Designing an antibody Fv against ribosomal silencing factor RsfS

This site on RsfS, from Acidimicrobiia, poses a mixed chemical problem. Hydrophobic side chains from strands, loops and a helical stretch lie among acidic and basic ones, so a binder has to cover greasy surface without stranding charges away from water.

Target sequence: MASVRQASPVSSGVHALQPSPTDTGAEVPPLVQAAVDGAAEMSAERIVALDVGDVLAITDWFIIASAPNARRVRRIAELMEAHVKAAGGPGPLRTEGLDEAHWVLLDFGEFVAHIFHEPSREYYDLERLWSDVPRREFG

Starting Fv: VH: QVQLQESGPGLVKPSQTLSLTCSFSGFSLTTSFVGVGWIRQPSGKGLEWLAHIYWRDKKFYNPSLKSRLTISKDTSKNQVSLKITSVTAADTAVYFCAHVHVFLPERNYWGQGTLVTVSS VL: DIQMTQSTSSLSASVGDRVTITCRASQSIGHRLNWYQQKPGKAVKLLIYYSDMLLSGVPSRFSGSGSGTDYTLTISSLQQEDFATYFCQQIRSLPRTFGQGTKLEIK

Predicted structure:
Amino acid sequence: MASVRQASPVSSGVHALQPSPTDTGAEVPPLVQAAVDGAAEMSAERIVALDVGDVLAITDWFIIASAPNARRVRRIAELMEAHVKAAGGPGPLRTEGLDEAHWVLLDFGEFVAHIFHEPSREYYDLERLWSDVPRREFG
Amino acid sequence: QVQLQESGPGLVKPSQTLSLTCSFSGFSLTTSFVGVGWIRQPSGKGLEWLAHIYWRDKKFYNPSLKSRLTISKDTSKNQVSLKITSVTAADTAVYFCAHVHVFLPERNYWGQGTLVTVSS
Amino acid sequence: DIQMTQSTSSLSASVGDRVTITCRASQSIGHRLNWYQQKPGKAVKLLIYYSDMLLSGVPSRFSGSGSGTDYTLTISSLQQEDFATYFCQQIRSLPRTFGQGTKLEIK
């Protein structure tokens, strides 16, 4: 159980509490906004976009969102994909985790969507690793 | 269980090309955000990162060595190769390959290393 | 490039001692720092990632701390198996860079 998270956020509260400052004045890219809109349409919880491109070089944005159950997680993934397509973007290059729907990953290339079942979002705490990058919150 | 094993020539003459292979199991380079890196350690010195290759064939090289390095993968054989051209004694080192992940730093596993000596 | 400096190349200590090893980055790295343990003839082993997150299976006597440019690895009560070389690595940007290492030896 005590995997890579045994040095828990409780013992490291300082960097877990370093939210990004207010946006740098830049809007999220149009396709990222389309994905966010799809998630919002299905009432995804705590939708955030993280500007990770400076650190990661491979992809530019993460979208993180969650839902209370697997069915909603899958529906969010479907709507995000549909909205990106409607905005002229591609389907995901790869989708992972859809069957169990604890952590669904949609790799759109220039950005990655992370859709969690809510307990899994708390367990993996992916956002802690990204507390030092610019972010946008939606809702 | 993730395992990686380096193999190489042991001894290479100056000016030749050093070829190294990383054979691995317990993961696939078709999995998103998974990569393999190469790191070397000259005798009595620190660790020097050489290159990463990721699942979509995205490659990153140490700028100080970039003109001499080529990284490639064979996904069907679960292998990653590194070539270093025009070797000199400065390239004598233990060479490690490692499993890496783009955004999960805890997914970091190293092979045991293989010694390569550049000598006439 | 981000340069990593471990100012102490060697430390002598006894079993039971509290040991600290320091690492300084040439610019802020936002907690994106790994600590590794290296023993002769063995694979390099990750101990701590993201400056203070202990990897599963690593004994709780190991801990990490720091922020910005200054980071430390602490071993609270040194054990026989802890005599090794310890490296820090920044994972903020490419190229990845390592400290020169701190060898921990038996006094």

The structures and binding effects here were all predicted by a model, and experiments might show something different. Binder residues carry a VH or VL label, and unlabelled residues belong to the target. Numbering runs sequentially along each chain and follows no antibody scheme.

1. The first mutation was VH Trp55Ser, in CDR-H2, where the indole had rested against Ile58. It was predicted to improve binding and was carried forward. The serine hydrogen-bonded to Arg94, while VH Phe33 picked up contact with Ile58. Removing the bulky ring may have let neighbouring side chains settle more comfortably.

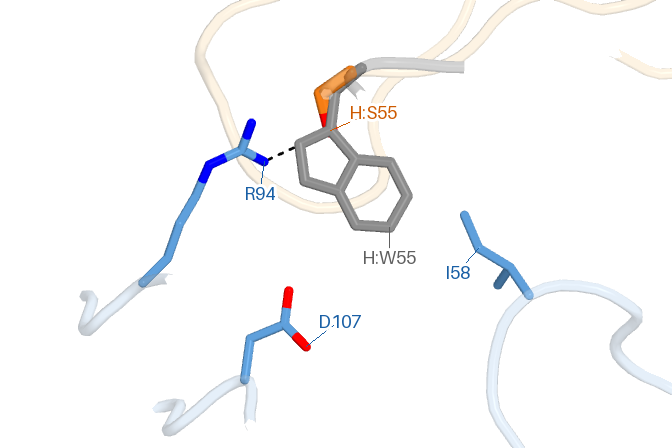
VH Trp55Ser near Ile58, Arg94 and Asp107, with the old side chain in gray, the new one in orange and target residues in blue. Only one of the repeated predictions is pictured each time, with dashes for its possible hydrogen bonds; only those that persist from model to model count as bonds in the text.

2. VL Tyr50Asp replaced a CDR-L2 tyrosine that lay on Leu129 and hydrogen-bonded to Ser131 and the Arg128 backbone. This mutant was predicted to bind worse than the best design so far. The aspartate formed a salt bridge and a backbone hydrogen bond with Arg128, which apparently could not make up for the lost packing on Leu129.

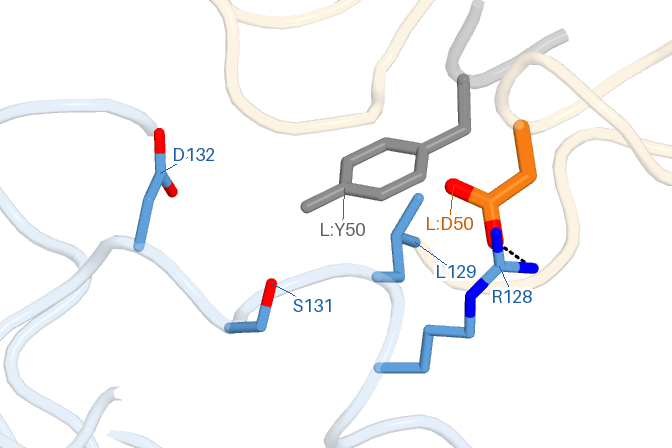
VL Tyr50Asp beside Arg128, Leu129, Ser131 and Asp132.

3. VL Tyr50Trp put a larger ring in place of that tyrosine, against Arg128, Leu129 and Ser131. The swap was predicted to be harmless but no real gain, so tyrosine stayed. Tryptophan covered Arg128 and Leu129 without either hydrogen bond, suggesting that aromatic packing mattered more here than the hydroxyl.

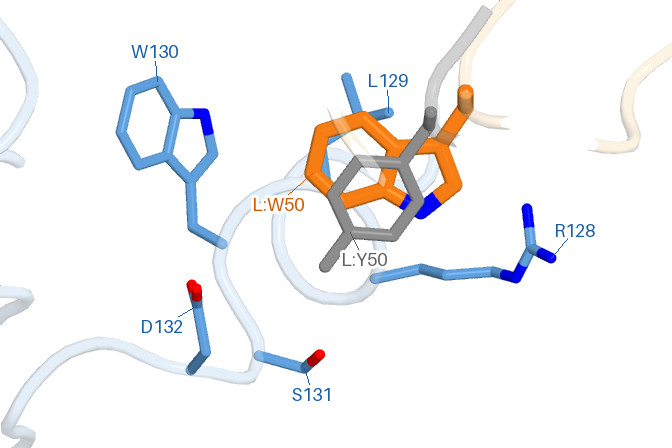
VL Tyr50Trp with the target stretch from Arg128 to Asp132.

4. In CDR-L3, VL Arg96Tyr changed a residue that had no lasting contact with the target. The mutation was expected to enhance affinity, and it joined VH Trp55Ser in the best design so far. The tyrosine made no consistent contact either, so direct interactions did not explain the gain. An effect on loop shape or VH–VL packing was one possibility.

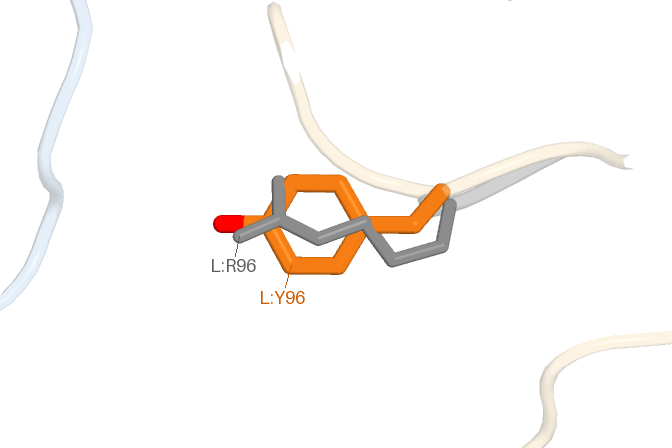
VL Arg96Tyr, with no target residue near enough to be drawn.

5. VH Lys58Thr shortened a CDR-H2 side chain that leaned on the target's Ile58. This was expected to hurt. Threonine still reached Ile58, but nearby contacts rearranged: VH Ser32 traded its hydrogen bond to Asp107 for one to Glu96, and VH Arg56 left Leu93 for new contacts with Ile58 and Asp107. The cost may therefore have been indirect.

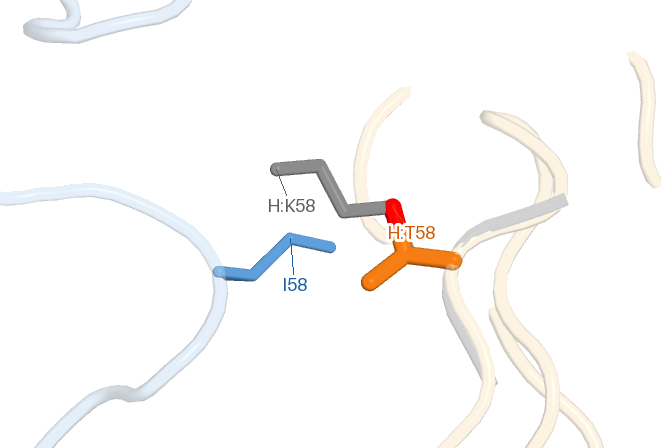
VH Lys58Thr next to the target's Ile58.

6. VH Phe33Ser removed a CDR-H1 ring nestled among Ile58, Thr59, Asp107 and Val112. It was predicted to impair binding severely. Serine only grazed Glu96, and VH Lys58 lost contact with Ile58. A small polar group probably left this largely nonpolar space between loop and strands unfilled.

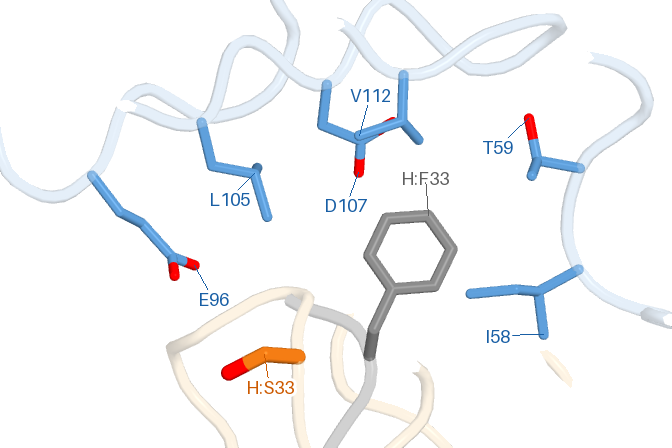
VH Phe33Ser among Ile58, Thr59, Glu96, Asp107 and Val112.

7. VL Gly30Ala added a methyl group in CDR-L1, where glycine had just brushed Asp132. Predicted binding was essentially unchanged, and the mutation was not kept. Alanine sat against Asp132, but a methyl presumably had little to offer a carboxylate.

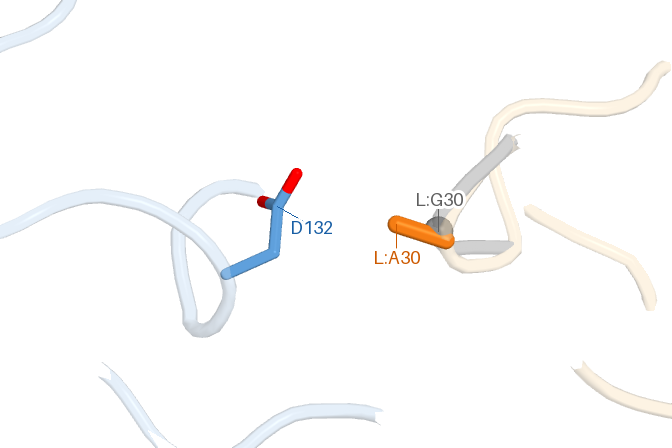
VL Gly30Ala beside Asp132, with the old binder laid onto the new pose.

8. VH Phe33Met exchanged the ring touching Ile58, Thr59, Asp107 and Val112 for a flexible hydrophobic chain. The change was expected to reduce affinity. Methionine held on to Ile58 alone, so hydrophobicity without the ring's shape seemed insufficient to span the site.

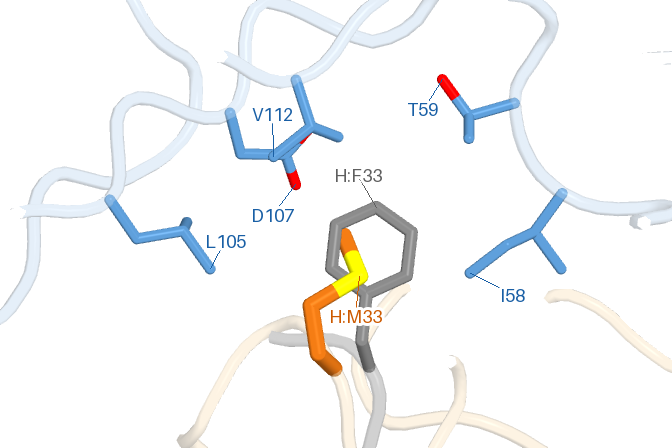
VH Phe33Met with Ile58, Thr59, Leu105, Asp107 and Val112.

9. VL Tyr49Glu altered a framework residue that lay against Leu129. The mutant was predicted to bind far worse. Glutamate found no stable partner on the target, and VL Tyr50 lost its hydrogen bond to Ser131. The likely trouble was replacing a leucine's aromatic cover with a charge, while also unsettling the neighbouring tyrosine.

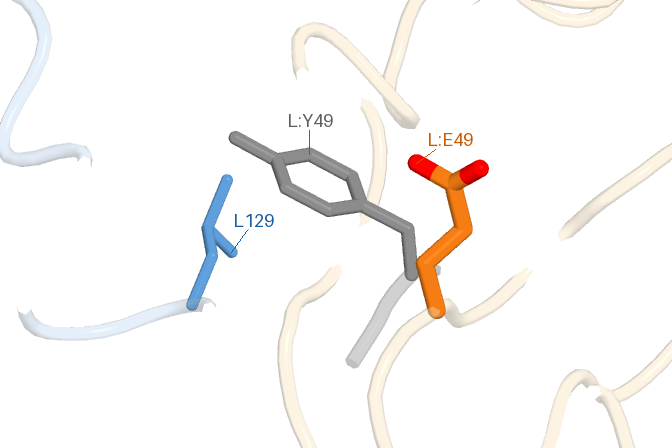
VL Tyr49Glu next to Leu129.

10. VL Arg92Lys kept the charge of a CDR-L3 residue that touched Val55 and hydrogen-bonded to the Asp54 backbone. It was predicted to be harmful. Lysine preserved the Val55 contact but not the hydrogen bond, which probably depended on the reach and geometry of the guanidinium group.

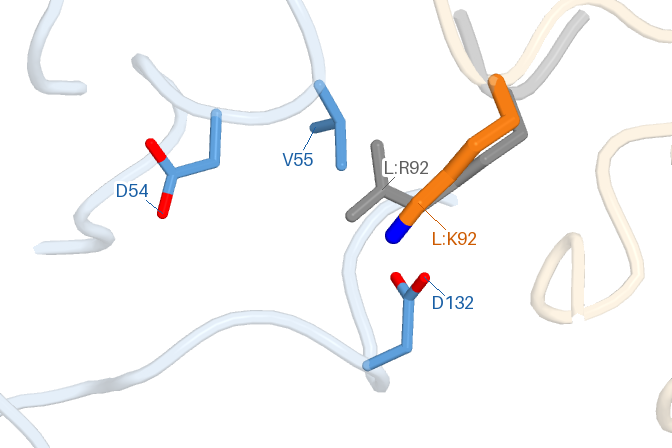
VL Arg92Lys near Asp54, Val55 and Asp132.

11. VH Phe33Trp enlarged the aromatic group seated among Ile58, Thr59, Asp107 and Val112. This was expected to reduce affinity sharply. The indole lay on Glu96, Leu105 and Asp107 instead, and VH Ser32 lost its backbone hydrogen bond to Glu96. Taken with the serine and methionine mutants, this pointed to a space closely matched to phenylalanine.

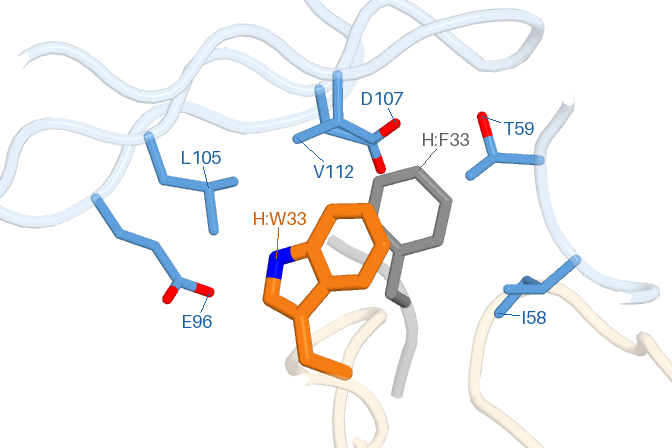
VH Phe33Trp among Ile58, Thr59, Glu96, Leu105, Asp107 and Val112.

12. VH Ser32Leu replaced a CDR-H1 serine that touched and hydrogen-bonded to Asp107 while its backbone bonded to Glu96. The mutation was expected to hurt badly. Leucine kept the backbone bond and contacted Arg94, Glu96, Leu105 and Asp107, but the Asp107 hydrogen bond disappeared, and VH Phe33, VH Lys58 and VH Leu104 all lost some packing. Nonpolar bulk among charged residues probably crowded the interface and shielded them from water.

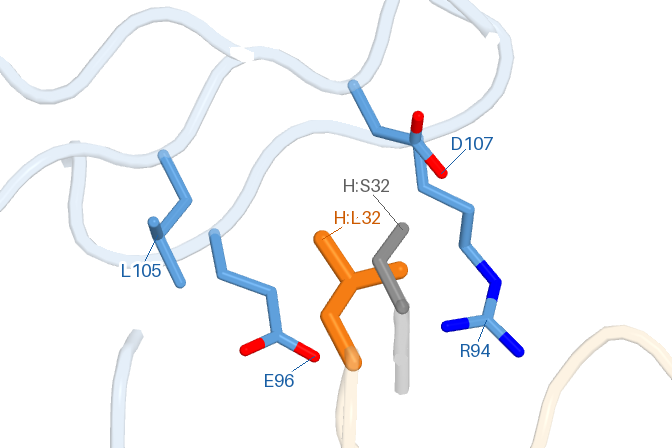
VH Ser32Leu with Arg94, Glu96, Leu105 and Asp107.

13. VH Phe103Tyr added a hydroxyl to the CDR-H3 ring surrounded by the target's Phe62, Trp103, Leu105, His114 and Leu126. It was predicted to impair binding. Tyrosine touched the same residues, and hydrogen bonds even appeared elsewhere, so the contacts did not account for the loss. Burying a hydroxyl in a mostly hydrophobic pocket may have been the penalty.

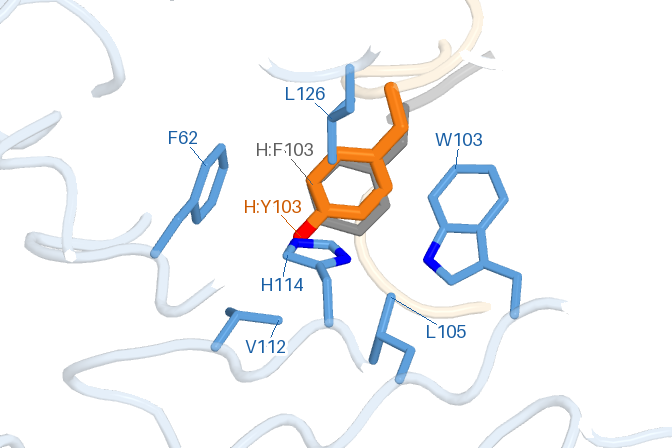
VH Phe103Tyr among Phe62, Trp103, Leu105, His114 and Leu126.

14. VL Arg32Ile replaced a CDR-L1 arginine that lay along Val55 and Trp130, hydrogen-bonded to the Leu129 backbone and formed a salt bridge with Asp132. Much worse binding was predicted. Isoleucine touched only Leu129 and the pose shifted, costing VH Phe33, VH Phe103 and VL Tyr49 some contact. VL Arg92 took over the Asp132 salt bridge, so charge pairing alone apparently could not replace what VL Arg32 had provided.

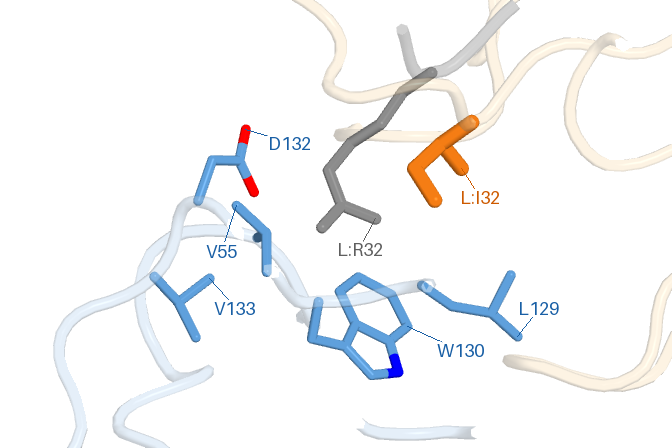
VL Arg32Ile near Val55, Leu129, Trp130 and Asp132.

15. VH Arg56Glu reversed the charge of a CDR-H2 residue that rested on Leu93 and paired with Asp107. The reversal was expected to reduce affinity. Glutamate found a salt bridge with Arg94 but also sat close to Asp107, and that repulsion, together with the lost contacts, probably outweighed the new pair.

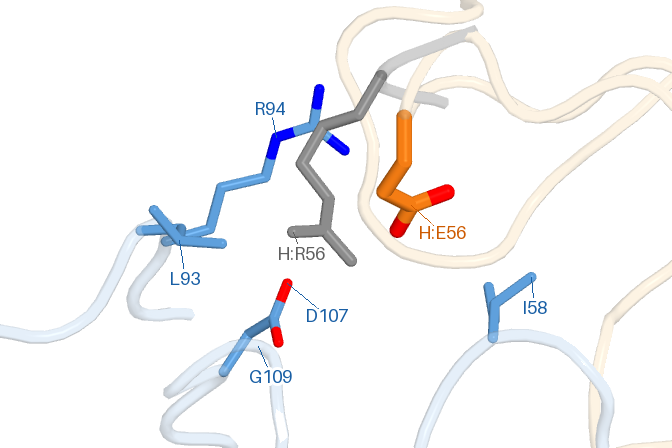
VH Arg56Glu beside Leu93, Arg94 and Asp107.

16. VL Tyr49Leu put an aliphatic side chain in place of the framework ring on Leu129. It was predicted to be harmful. Leucine only skimmed Leu129, although VL Met53 gained contact there. The predicted loss was smaller than with glutamate, suggesting that nonpolar character helped but the ring's reach also mattered.

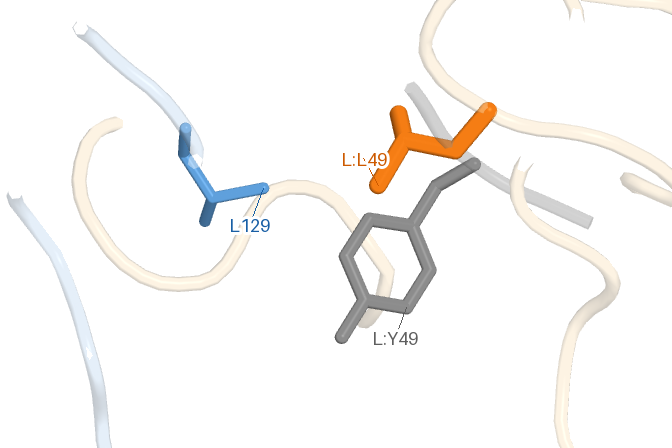
VL Tyr49Leu next to Leu129.

17. VH Phe103Ile placed a branched side chain where the ring had met Phe62, Trp103, Leu105, His114 and Leu126. This mutant was predicted to bind worse. Isoleucine kept all those partners except Leu105, which VH Phe33 picked up. The smaller side chain probably filled the pocket less completely.

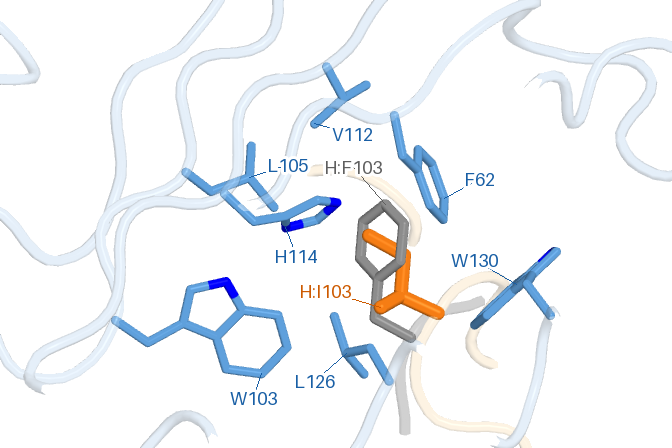
VH Phe103Ile among Phe62, Trp103, Leu105, His114 and Leu126.

The best design overall was mutant 4, carrying VH Trp55Ser and VL Arg96Tyr. It was predicted to bind far better than the starting Fv, and its interface was modelled with confidence.

Final Fv: VH: QVQLQESGPGLVKPSQTLSLTCSFSGFSLTTSFVGVGWIRQPSGKGLEWLAHIYSRDKKFYNPSLKSRLTISKDTSKNQVSLKITSVTAADTAVYFCAHVHVFLPERNYWGQGTLVTVSS VL: DIQMTQSTSSLSASVGDRVTITCRASQSIGHRLNWYQQKPGKAVKLLIYYSDMLLSGVPSRFSGSGSGTDYTLTISSLQQEDFATYFCQQIRSLPYTFGQGTKLEIK

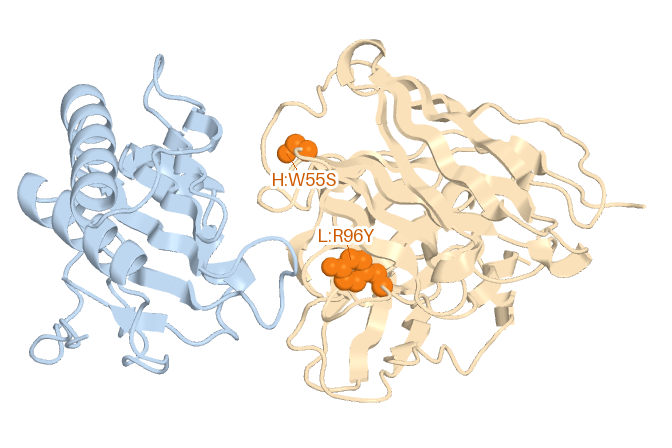
The whole final complex, with the target in pale blue, the binder in pale orange and the side chains that differ from the start as orange spheres.

Both predicted gains came at positions with no steady target contact in the final model, where even the early bond from VH Ser55 to Arg94 was absent. Serine at VH 55 and tyrosine at VL 96 may thus have helped by supporting the residues that carried the interface.

On the strands and the Ile58 loop, the predictions favored phenylalanine at both VH 33 and VH 103, a small hydrogen-bonding residue at VH 32, a positive charge at VH 56 facing Asp107, and lysine over threonine at VH 58. Around Leu129 they favored aromatic rings: tyrosine at VL 49, and tyrosine or tryptophan at VL 50. Arginine was preferred at VL 32 and VL 92, where it combined packing on Val55 with hydrogen bonds to the target backbone, while VL 30 accepted glycine or alanine.

The predictions argued against resizing either phenylalanine or making it more polar, placing acids beside Leu129 or Asp107, putting hydrophobic bulk at VH 32, and giving up well-fitted packing for a new salt bridge.